Engineer: The target is a Transcobalamin-like C-terminal domain-containing protein from Burkholderiaceae.

Target sequence: MAGFNPITLRAVDNTNKQLFEYSVPFASEITALQVMEQAFVLAQTHTTSDPFLFTLEYYGYSQSVPYPGYLGYEVESIAGLPSNSQFYWELLVNGVASSSGANTTYPNPGSTVTWQYTAIPSAPANLSRRAELVQKRHAGRA

Starting binder: NDKERYRIRIHFYNLPDDDEPMITIELYREDDDDDDDDDDEEIIGEHFFVSPENLLEVIRKIRKIAEEIFEKRNQ

In silico complex, binder last:
Amino acid sequence: MAGFNPITLRAVDNTNKQLFEYSVPFASEITALQVMEQAFVLAQTHTTSDPFLFTLEYYGYSQSVPYPGYLGYEVESIAGLPSNSQFYWELLVNGVASSSGANTTYPNPGSTVTWQYTAIPSAPANLSRRAELVQKRHAGRA
Amino acid sequence: NDKERYRIRIHFYNLPDDDEPMITIELYREDDDDDDDDDDEEIIGEHFFVSPENLLEVIRKIRKIAEEIFEKRNQ
């Protein structure tokens, strides 16, 4: 029954304030995204006053089929804080930024998984904020 | 441009007033040629109440449903 070290899941905002922390039991190989999903339901039994919410956006395209492990999920928001032109949600495992996406990062038992609301560099590389650009055009085009 | 494009969002809600966590699937229609400033049109909203039992299995099934909707609409 016991013998697995849990994964510590944290979400931290742009001021380094910890928004929540959960101890997620480890039973078998899981992704960082699945750790978030497991903690989401377990939160109901531990901290009833803490709203735990997040949003995934699926960008996968069927033409990615030649890469069977390709999964086009992005964590768009956590705890009501959305990705925008200033901040995004960065995945850290034991304090080190993951080179893989949430659905392809596999933390070990006993790891600390941190979602960090991280500032985007001042010269954003084409954030694709089409809504912002289109709002500008919409005002002239109805 | 030959086909309408769709996006899938999956929202996970664990609100203090609810007895169980809730997950929703939202399908949006995206038009590359159109004015995105009018917001993508939300077409479908499905919601599921998720018990703690078999959590990952249920979530995997919900995500598989969302992916199947995506592929069907974007083929």

Analyst: All structures and binding outcomes here are computer predictions, not measurements.

Engineer: How is the binder with N14->Q + L56->Y predicted to bind compared with the start?

Analyst: More weakly, so the start remains the running best. Binder loop residue N14 lies against target F40 and F52 and hydrogen-bonds to Q44 and the F52 backbone; glutamine only rests against Q44. On the binder's helix, Y56 gains a hydrogen bond to target Q38, but the pose shifts. The lost loop contacts may outweigh that gain.

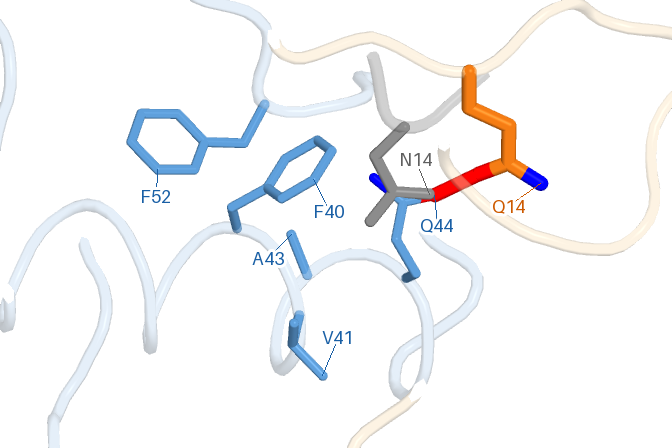
Binder N14->Q, old side chain gray and new orange, with target F40, Q44 and F52 in blue. Only one of the repeated predictions is pictured each time, with dashes for its possible hydrogen bonds; some don't hold up in repeat predictions, and the text doesn't count them.

Engineer: Is Y13->K + N14->T + D19->G expected to weaken or strengthen binding?

Analyst: Weaken it. On the binder's first strand, K13 settles against target L53, which tyrosine only grazes. In the loop, T14 keeps just the hydrogen bond to target Q44, and G19 brushes that residue. The binder shifts, and no single replacement can be blamed.

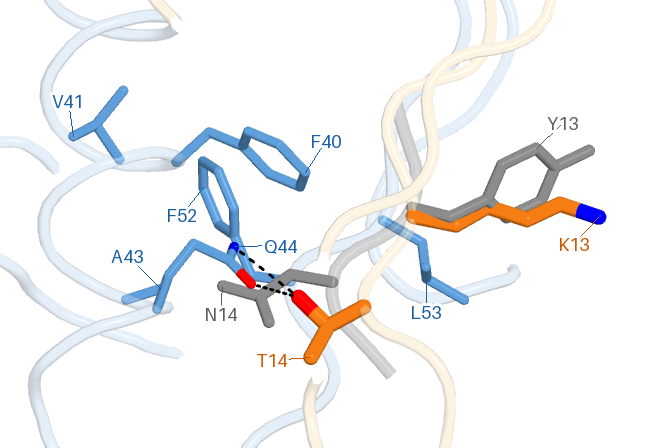
Binder N14->T and Y13->K near target F40, Q44, F52 and L53.

Engineer: Does Y13->K + F70->V reduce predicted affinity?

Analyst: Yes, sharply. Binder K13 again meets target L53, and V70 in the helix still touches target Y58 and G60. The pose moves, however, and binder N14 stops packing against target F52. These modest changes don't explain so large a drop.

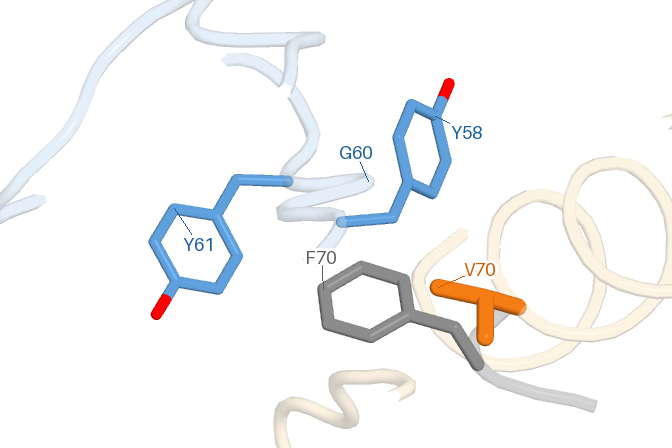
Binder F70->V beside target Y58, G60 and Y61.

Engineer: Do the predictions class R7->Q + D35->Q + F70->Q as affinity-enhancing, affinity-reducing or neutral?

Analyst: Strongly affinity-reducing, with no reliable pose. Neutral glutamine cannot reproduce the salt bridge from binder R7, on the first strand, to target E57, and it lacks the ring that binder F70 lays against target Y58. Either loss could matter. Binder loop residue D35 has no stable contact to lose.

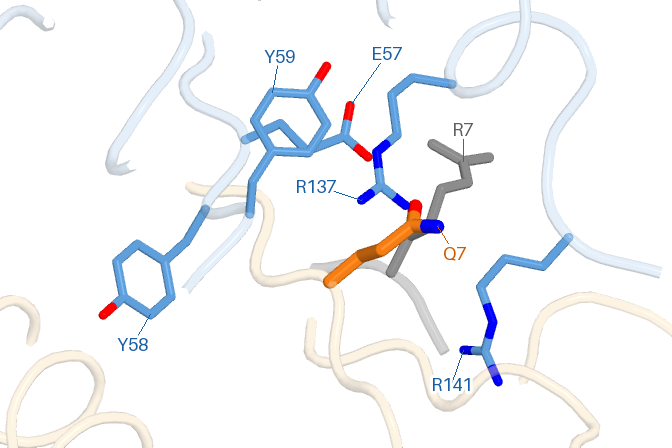
Binder R7->Q near target E57, R137 and R141.

Engineer: Does P52->F + L55->S + R63->I leave predicted binding unchanged?

Analyst: No, it goes down. Along the binder's helix, position 52 moves from target V41 to T45, while S55 stays against target V41. Binder R63 pairs with target E37 and leans on Y73, whereas isoleucine hardly reaches either. The missing salt bridge is a plausible cause, though the pose also shifts.

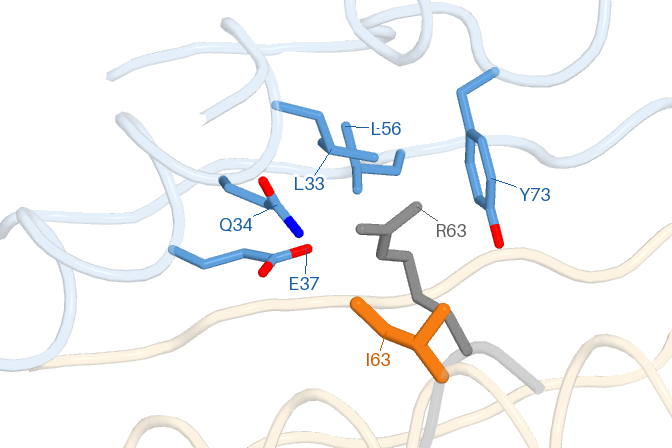
Binder R63->I facing target L33, E37 and Y73.

Engineer: How does R9->K + Y13->K + N14->R compare with the running best?

Analyst: It is predicted to bind far more weakly, and cannot be placed with confidence. Binder R9, on the first strand, lies across target T55 and forms a salt bridge with E57. Lysine keeps the charge but changes its reach, and arginine may fit poorly where binder N14 meets target F40 and F52.

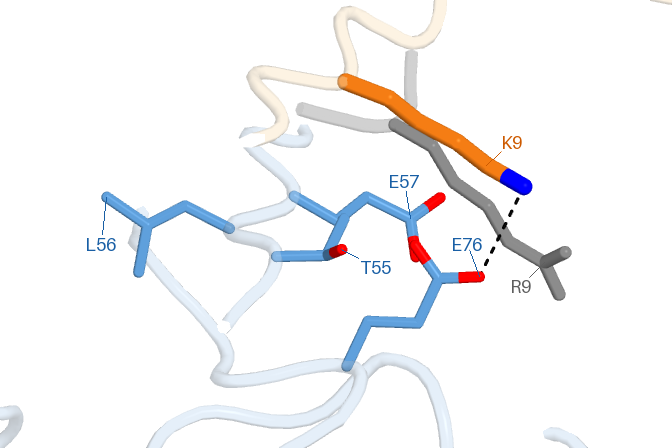
Binder R9->K alongside target T55, E57 and E76.

Engineer: Does L15->N + E67->Q weaken or strengthen modelled binding?

Analyst: It weakens it greatly, leaving no trustworthy pose. Binder loop residue L15 has no lasting target contact, but E67 in the helix sits against target Y58 and Y73, hydrogen-bonding to the latter. A carboxylate may accept that bond better than an amide, although losing leucine could also disturb the loop.

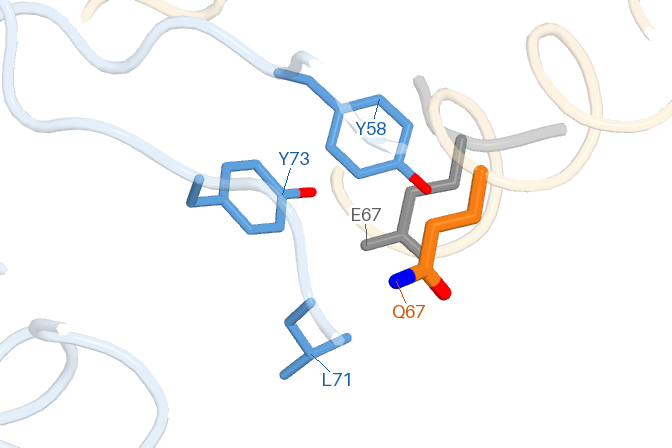
Binder E67->Q overlaid on the earlier pose, near target Y58 and Y73.

Engineer: Does R7->F + D31->Y + D37->F lower the expected affinity?

Analyst: Yes, by a lot, and no dependable pose emerges. Binder loop residues D31 and D37 have no regular partners on the target, while phenylalanine at 7 cannot form the salt bridge to target E57. Both steps removing R7 fare badly, suggesting it matters without isolating it.

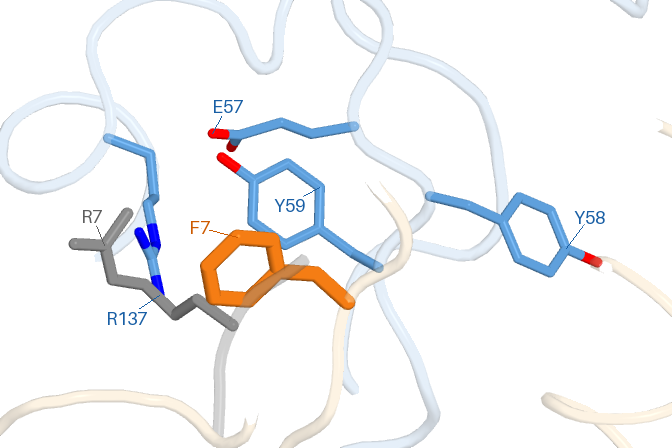
Binder R7->F near target E57, Y59 and R137.

Engineer: How would you classify L15->R + E67->A?

Analyst: As strongly affinity-reducing in the prediction, again without a credible pose. Alanine cannot supply the hydrogen bond from binder E67 to target Y73 and offers little surface to target Y58. But binder L15 changes here too, so the positions remain confounded. The start is still the running best.

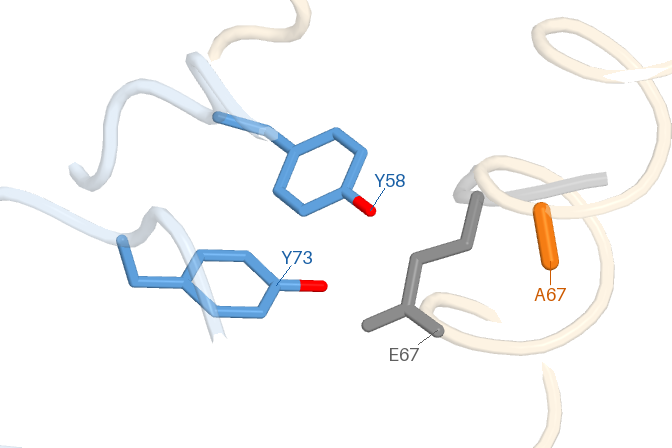
Binder E67->A overlaid on the earlier pose, beside target Y58 and Y73.

Engineer: Does R5->M + P21->A + E71->D leave computed binding unchanged?

Analyst: No, it goes up, and this becomes the running best. On the binder's second strand, A21 retains proline's contacts with target F40 and Q44. Alanine may relax the backbone, since neighboring E20 gains a backbone hydrogen bond to target Q44. Binder loop residue M5 stays unengaged and helical D71 skims target Y58, so the credit is shared.

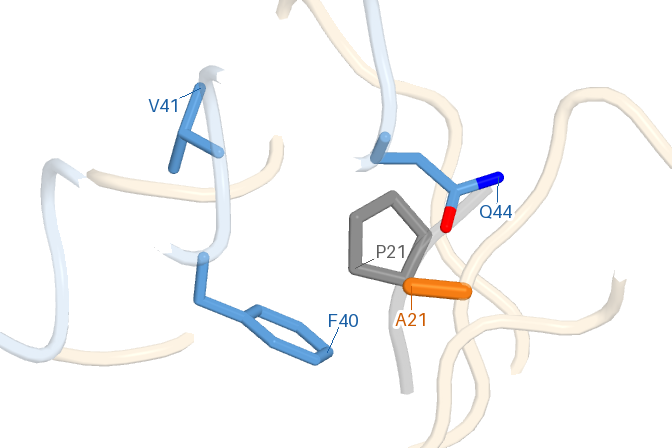
Binder P21->A against target F40, V41 and Q44.

Engineer: On that background, how does the Y13->K + N14->T variant bind?

Analyst: More tightly, by prediction, and both replacements carry forward. Binder K13 trades tyrosine's glancing contacts for packing against target L53. Binder T14 nestles among target F40, A43, Q44 and F52, hydrogen-bonding to the F52 backbone, so a compact, polar side chain seems to suit this niche. The same pair loses in the second step, which points to D19->G or the different background.

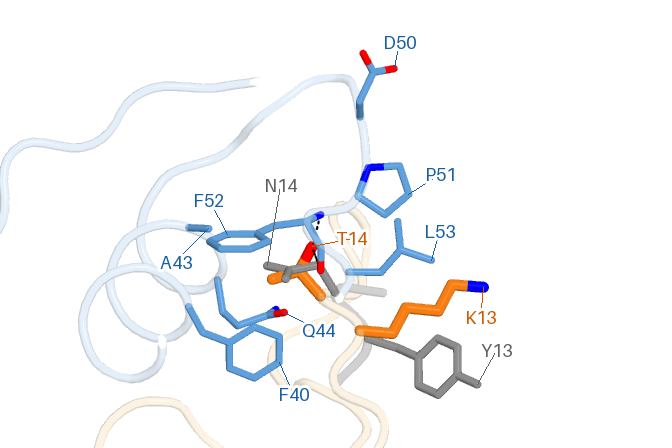
Binder N14->T and Y13->K with target F40, A43, Q44, F52 and L53.

Engineer: Is I10->Y + D32->L predicted to weaken or strengthen binding?

Analyst: Weaken it. On the binder's first strand, Y10 keeps the backbone bond to target L56 and adds packing with L56 and Y73. Yet binder R63 loses its contact with target L33 and its backbone hydrogen bond with Y73, perhaps crowded by the ring. Binder loop position 32 remains unengaged.

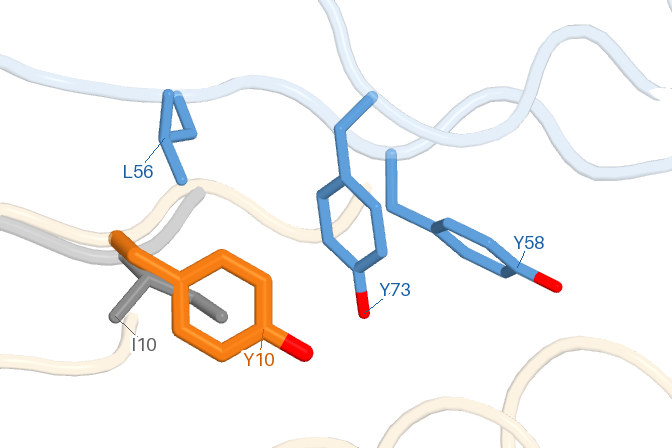
Binder I10->Y near target L56, Y58 and Y73.

Engineer: Does F12->Y + L55->F reduce modelled affinity?

Analyst: Yes, severely. Binder F12, on the first strand, sits among target F40, F54 and L56. Tyrosine keeps those contacts and hydrogen-bonds to target E37, but burying its hydroxyl may cost more than the bond returns. Binder F55 touches target F40 and V41 as leucine does, though its bulk could also contribute.

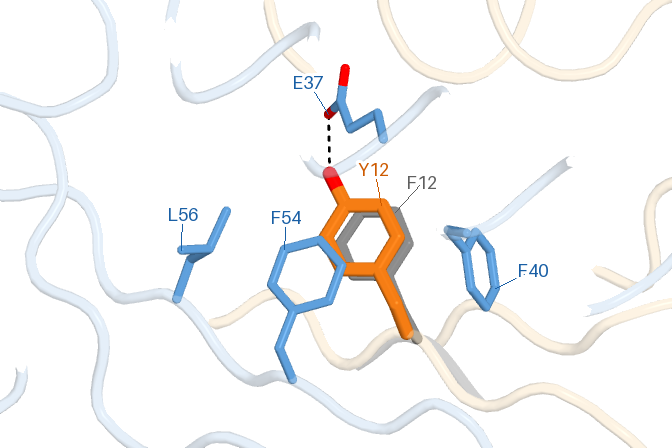
Binder F12->Y among target E37, F40, F54 and L56.

Engineer: Is R63->E + D71->S enhancing, reducing or neutral for predicted affinity?

Analyst: Strongly reducing. Binder R63 pairs with target E37 and also engages L33 and Y73. Glutamate gives that up and puts a negative charge beside E37, making repulsion a likely contributor. Binder S71 loses only faint contacts with target Y58 and Y61.

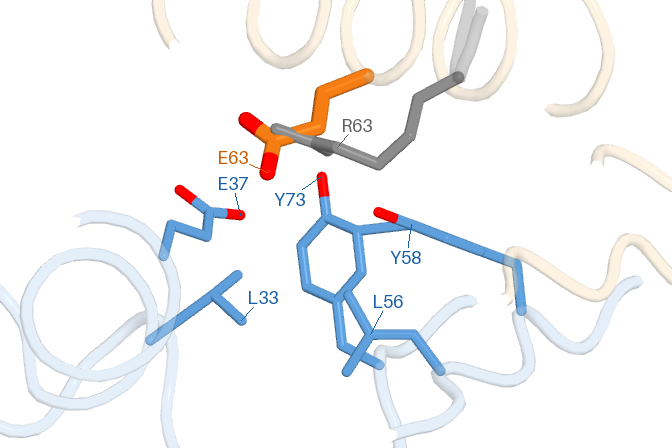
Binder R63->E facing target L33, E37 and Y73.

Engineer: Does H11->D + F70->V leave predicted binding unchanged?

Analyst: Yes, roughly, and the running best stands. On the binder's first strand, D11 preserves histidine's hydrogen bond to target T55. Binder V70 keeps target Y58 but loses Y59 and G60, while binder D71 gains a hydrogen bond to Y58. That may compensate, so valine's effect seems to depend on its company.

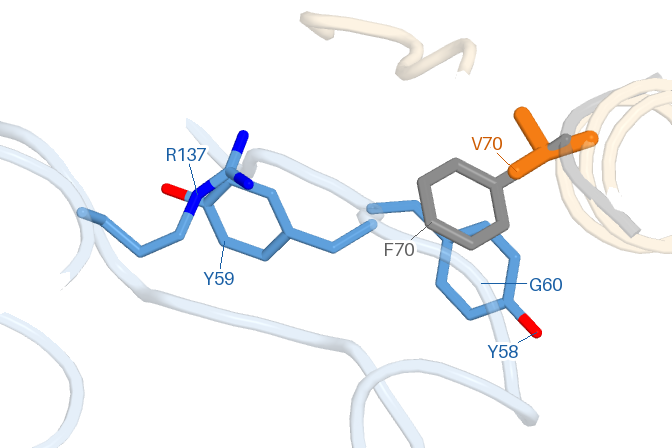
Binder F70->V beside target Y58, Y59 and G60.

Engineer: How does I8->V + E20->L bind relative to the running best?

Analyst: About equally in the prediction, so neither is kept. Binder position 8, on the first strand, bonds to target Y58 through the backbone, which valine also does. In the loop, binder L20 gains a backbone hydrogen bond to target Q44 as binder L15 loses its own, possibly an even trade.

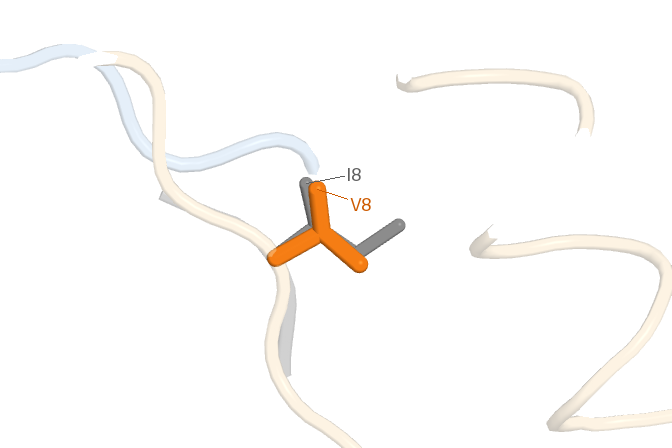
Binder I8->V, with no target residue close enough to draw.

Engineer: Does N1->S + I8->V + R60->Y weaken or strengthen computed binding?

Analyst: Neither; it holds about steady, and the running best stays. Binder V8 again preserves the backbone bond to target Y58. Binder positions 1, at the chain's tip, and 60, in the helix, make no persistent target contact before or after.

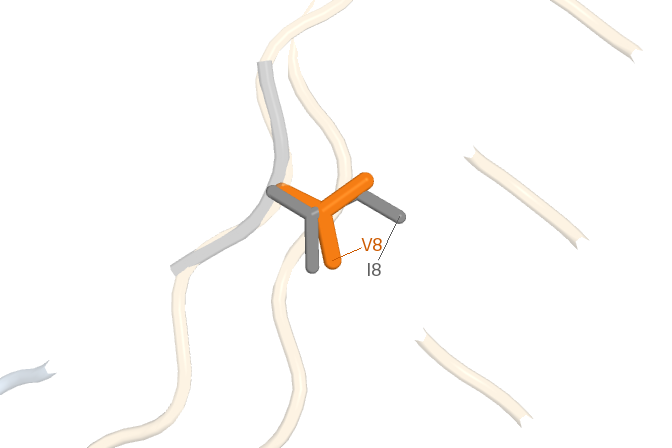
Binder I8->V, without any target residue in drawing range.

Engineer: Does K13->E + D40->E + D71->E reduce predicted affinity?

Analyst: Yes, it does. Binder E13 still rests on target L53, loop position 40 loses a fleeting touch with target R141, and binder E71 still grazes target Y58. The charge reversal at 13 might matter, but the contacts offer no clear explanation.

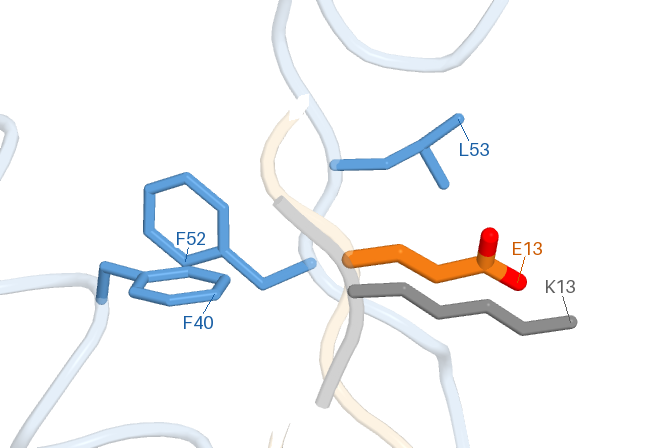
Binder K13->E near target F40, F52 and L53.

Engineer: Which class does D19->F + E67->N fall into?

Analyst: It is predicted to be strongly affinity-reducing. Binder F19 gains a backbone hydrogen bond to target Q44. Binder N67 bonds to target Y58 but loses glutamate's hold on Y73, perhaps because it is shorter and uncharged. The pose shifts, and binder R9 loses its salt bridge to target E57.

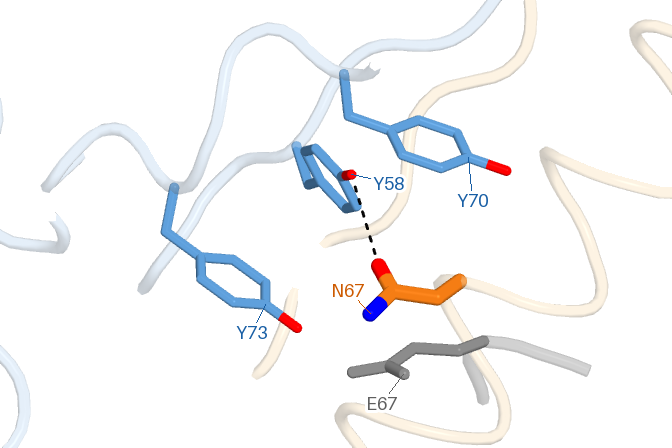
Binder E67->N near target Y58, Y70 and Y73.

Engineer: Which design is best overall?

Analyst: The one carrying R5->M + Y13->K + N14->T + P21->A + E71->D. It is predicted to bind far better than the start, with a confidently modelled interface.

Final binder: NDKEMYRIRIHFKTLPDDDEAMITIELYREDDDDDDDDDDEEIIGEHFFVSPENLLEVIRKIRKIAEEIFDKRNQ

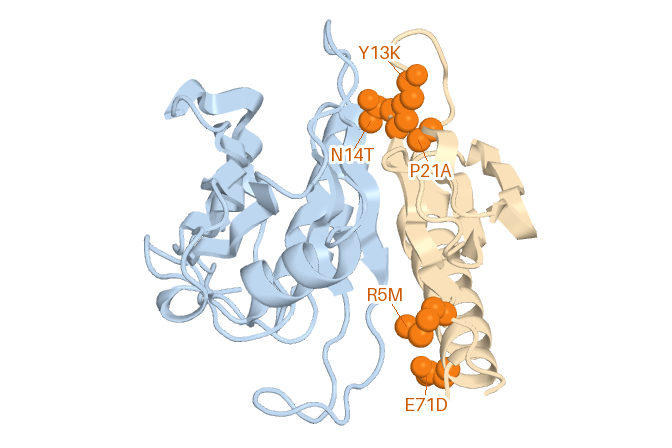
The final complex, target pale blue and binder pale orange, with side chains that differ from the start as orange spheres.

Engineer: What does this target want from a binder?

Analyst: The predictions favor a strand whose positions 8, 10, 12 and adjoining 14 pair with the backbone of target Y58, L56, F54 and F52. Along it, they favor arginines at 7 and 9 for target E57, phenylalanine at 12 for the hydrophobic patch around target F40, and lysine at 13 with threonine at 14, in a binder carrying A21.

On the binder's helix, they favor leucine at 55 against target F40 and V41, arginine at 63 opposite target E37, glutamate at 67 for target Y73, and a hydrophobic residue at 70 against target Y58.

They disfavor variants that remove binder R7 or E67, put an acid at 63, or place tyrosine at 10 or 12, even when new contacts appear. Since every step combines replacements, each single-position preference remains an inference.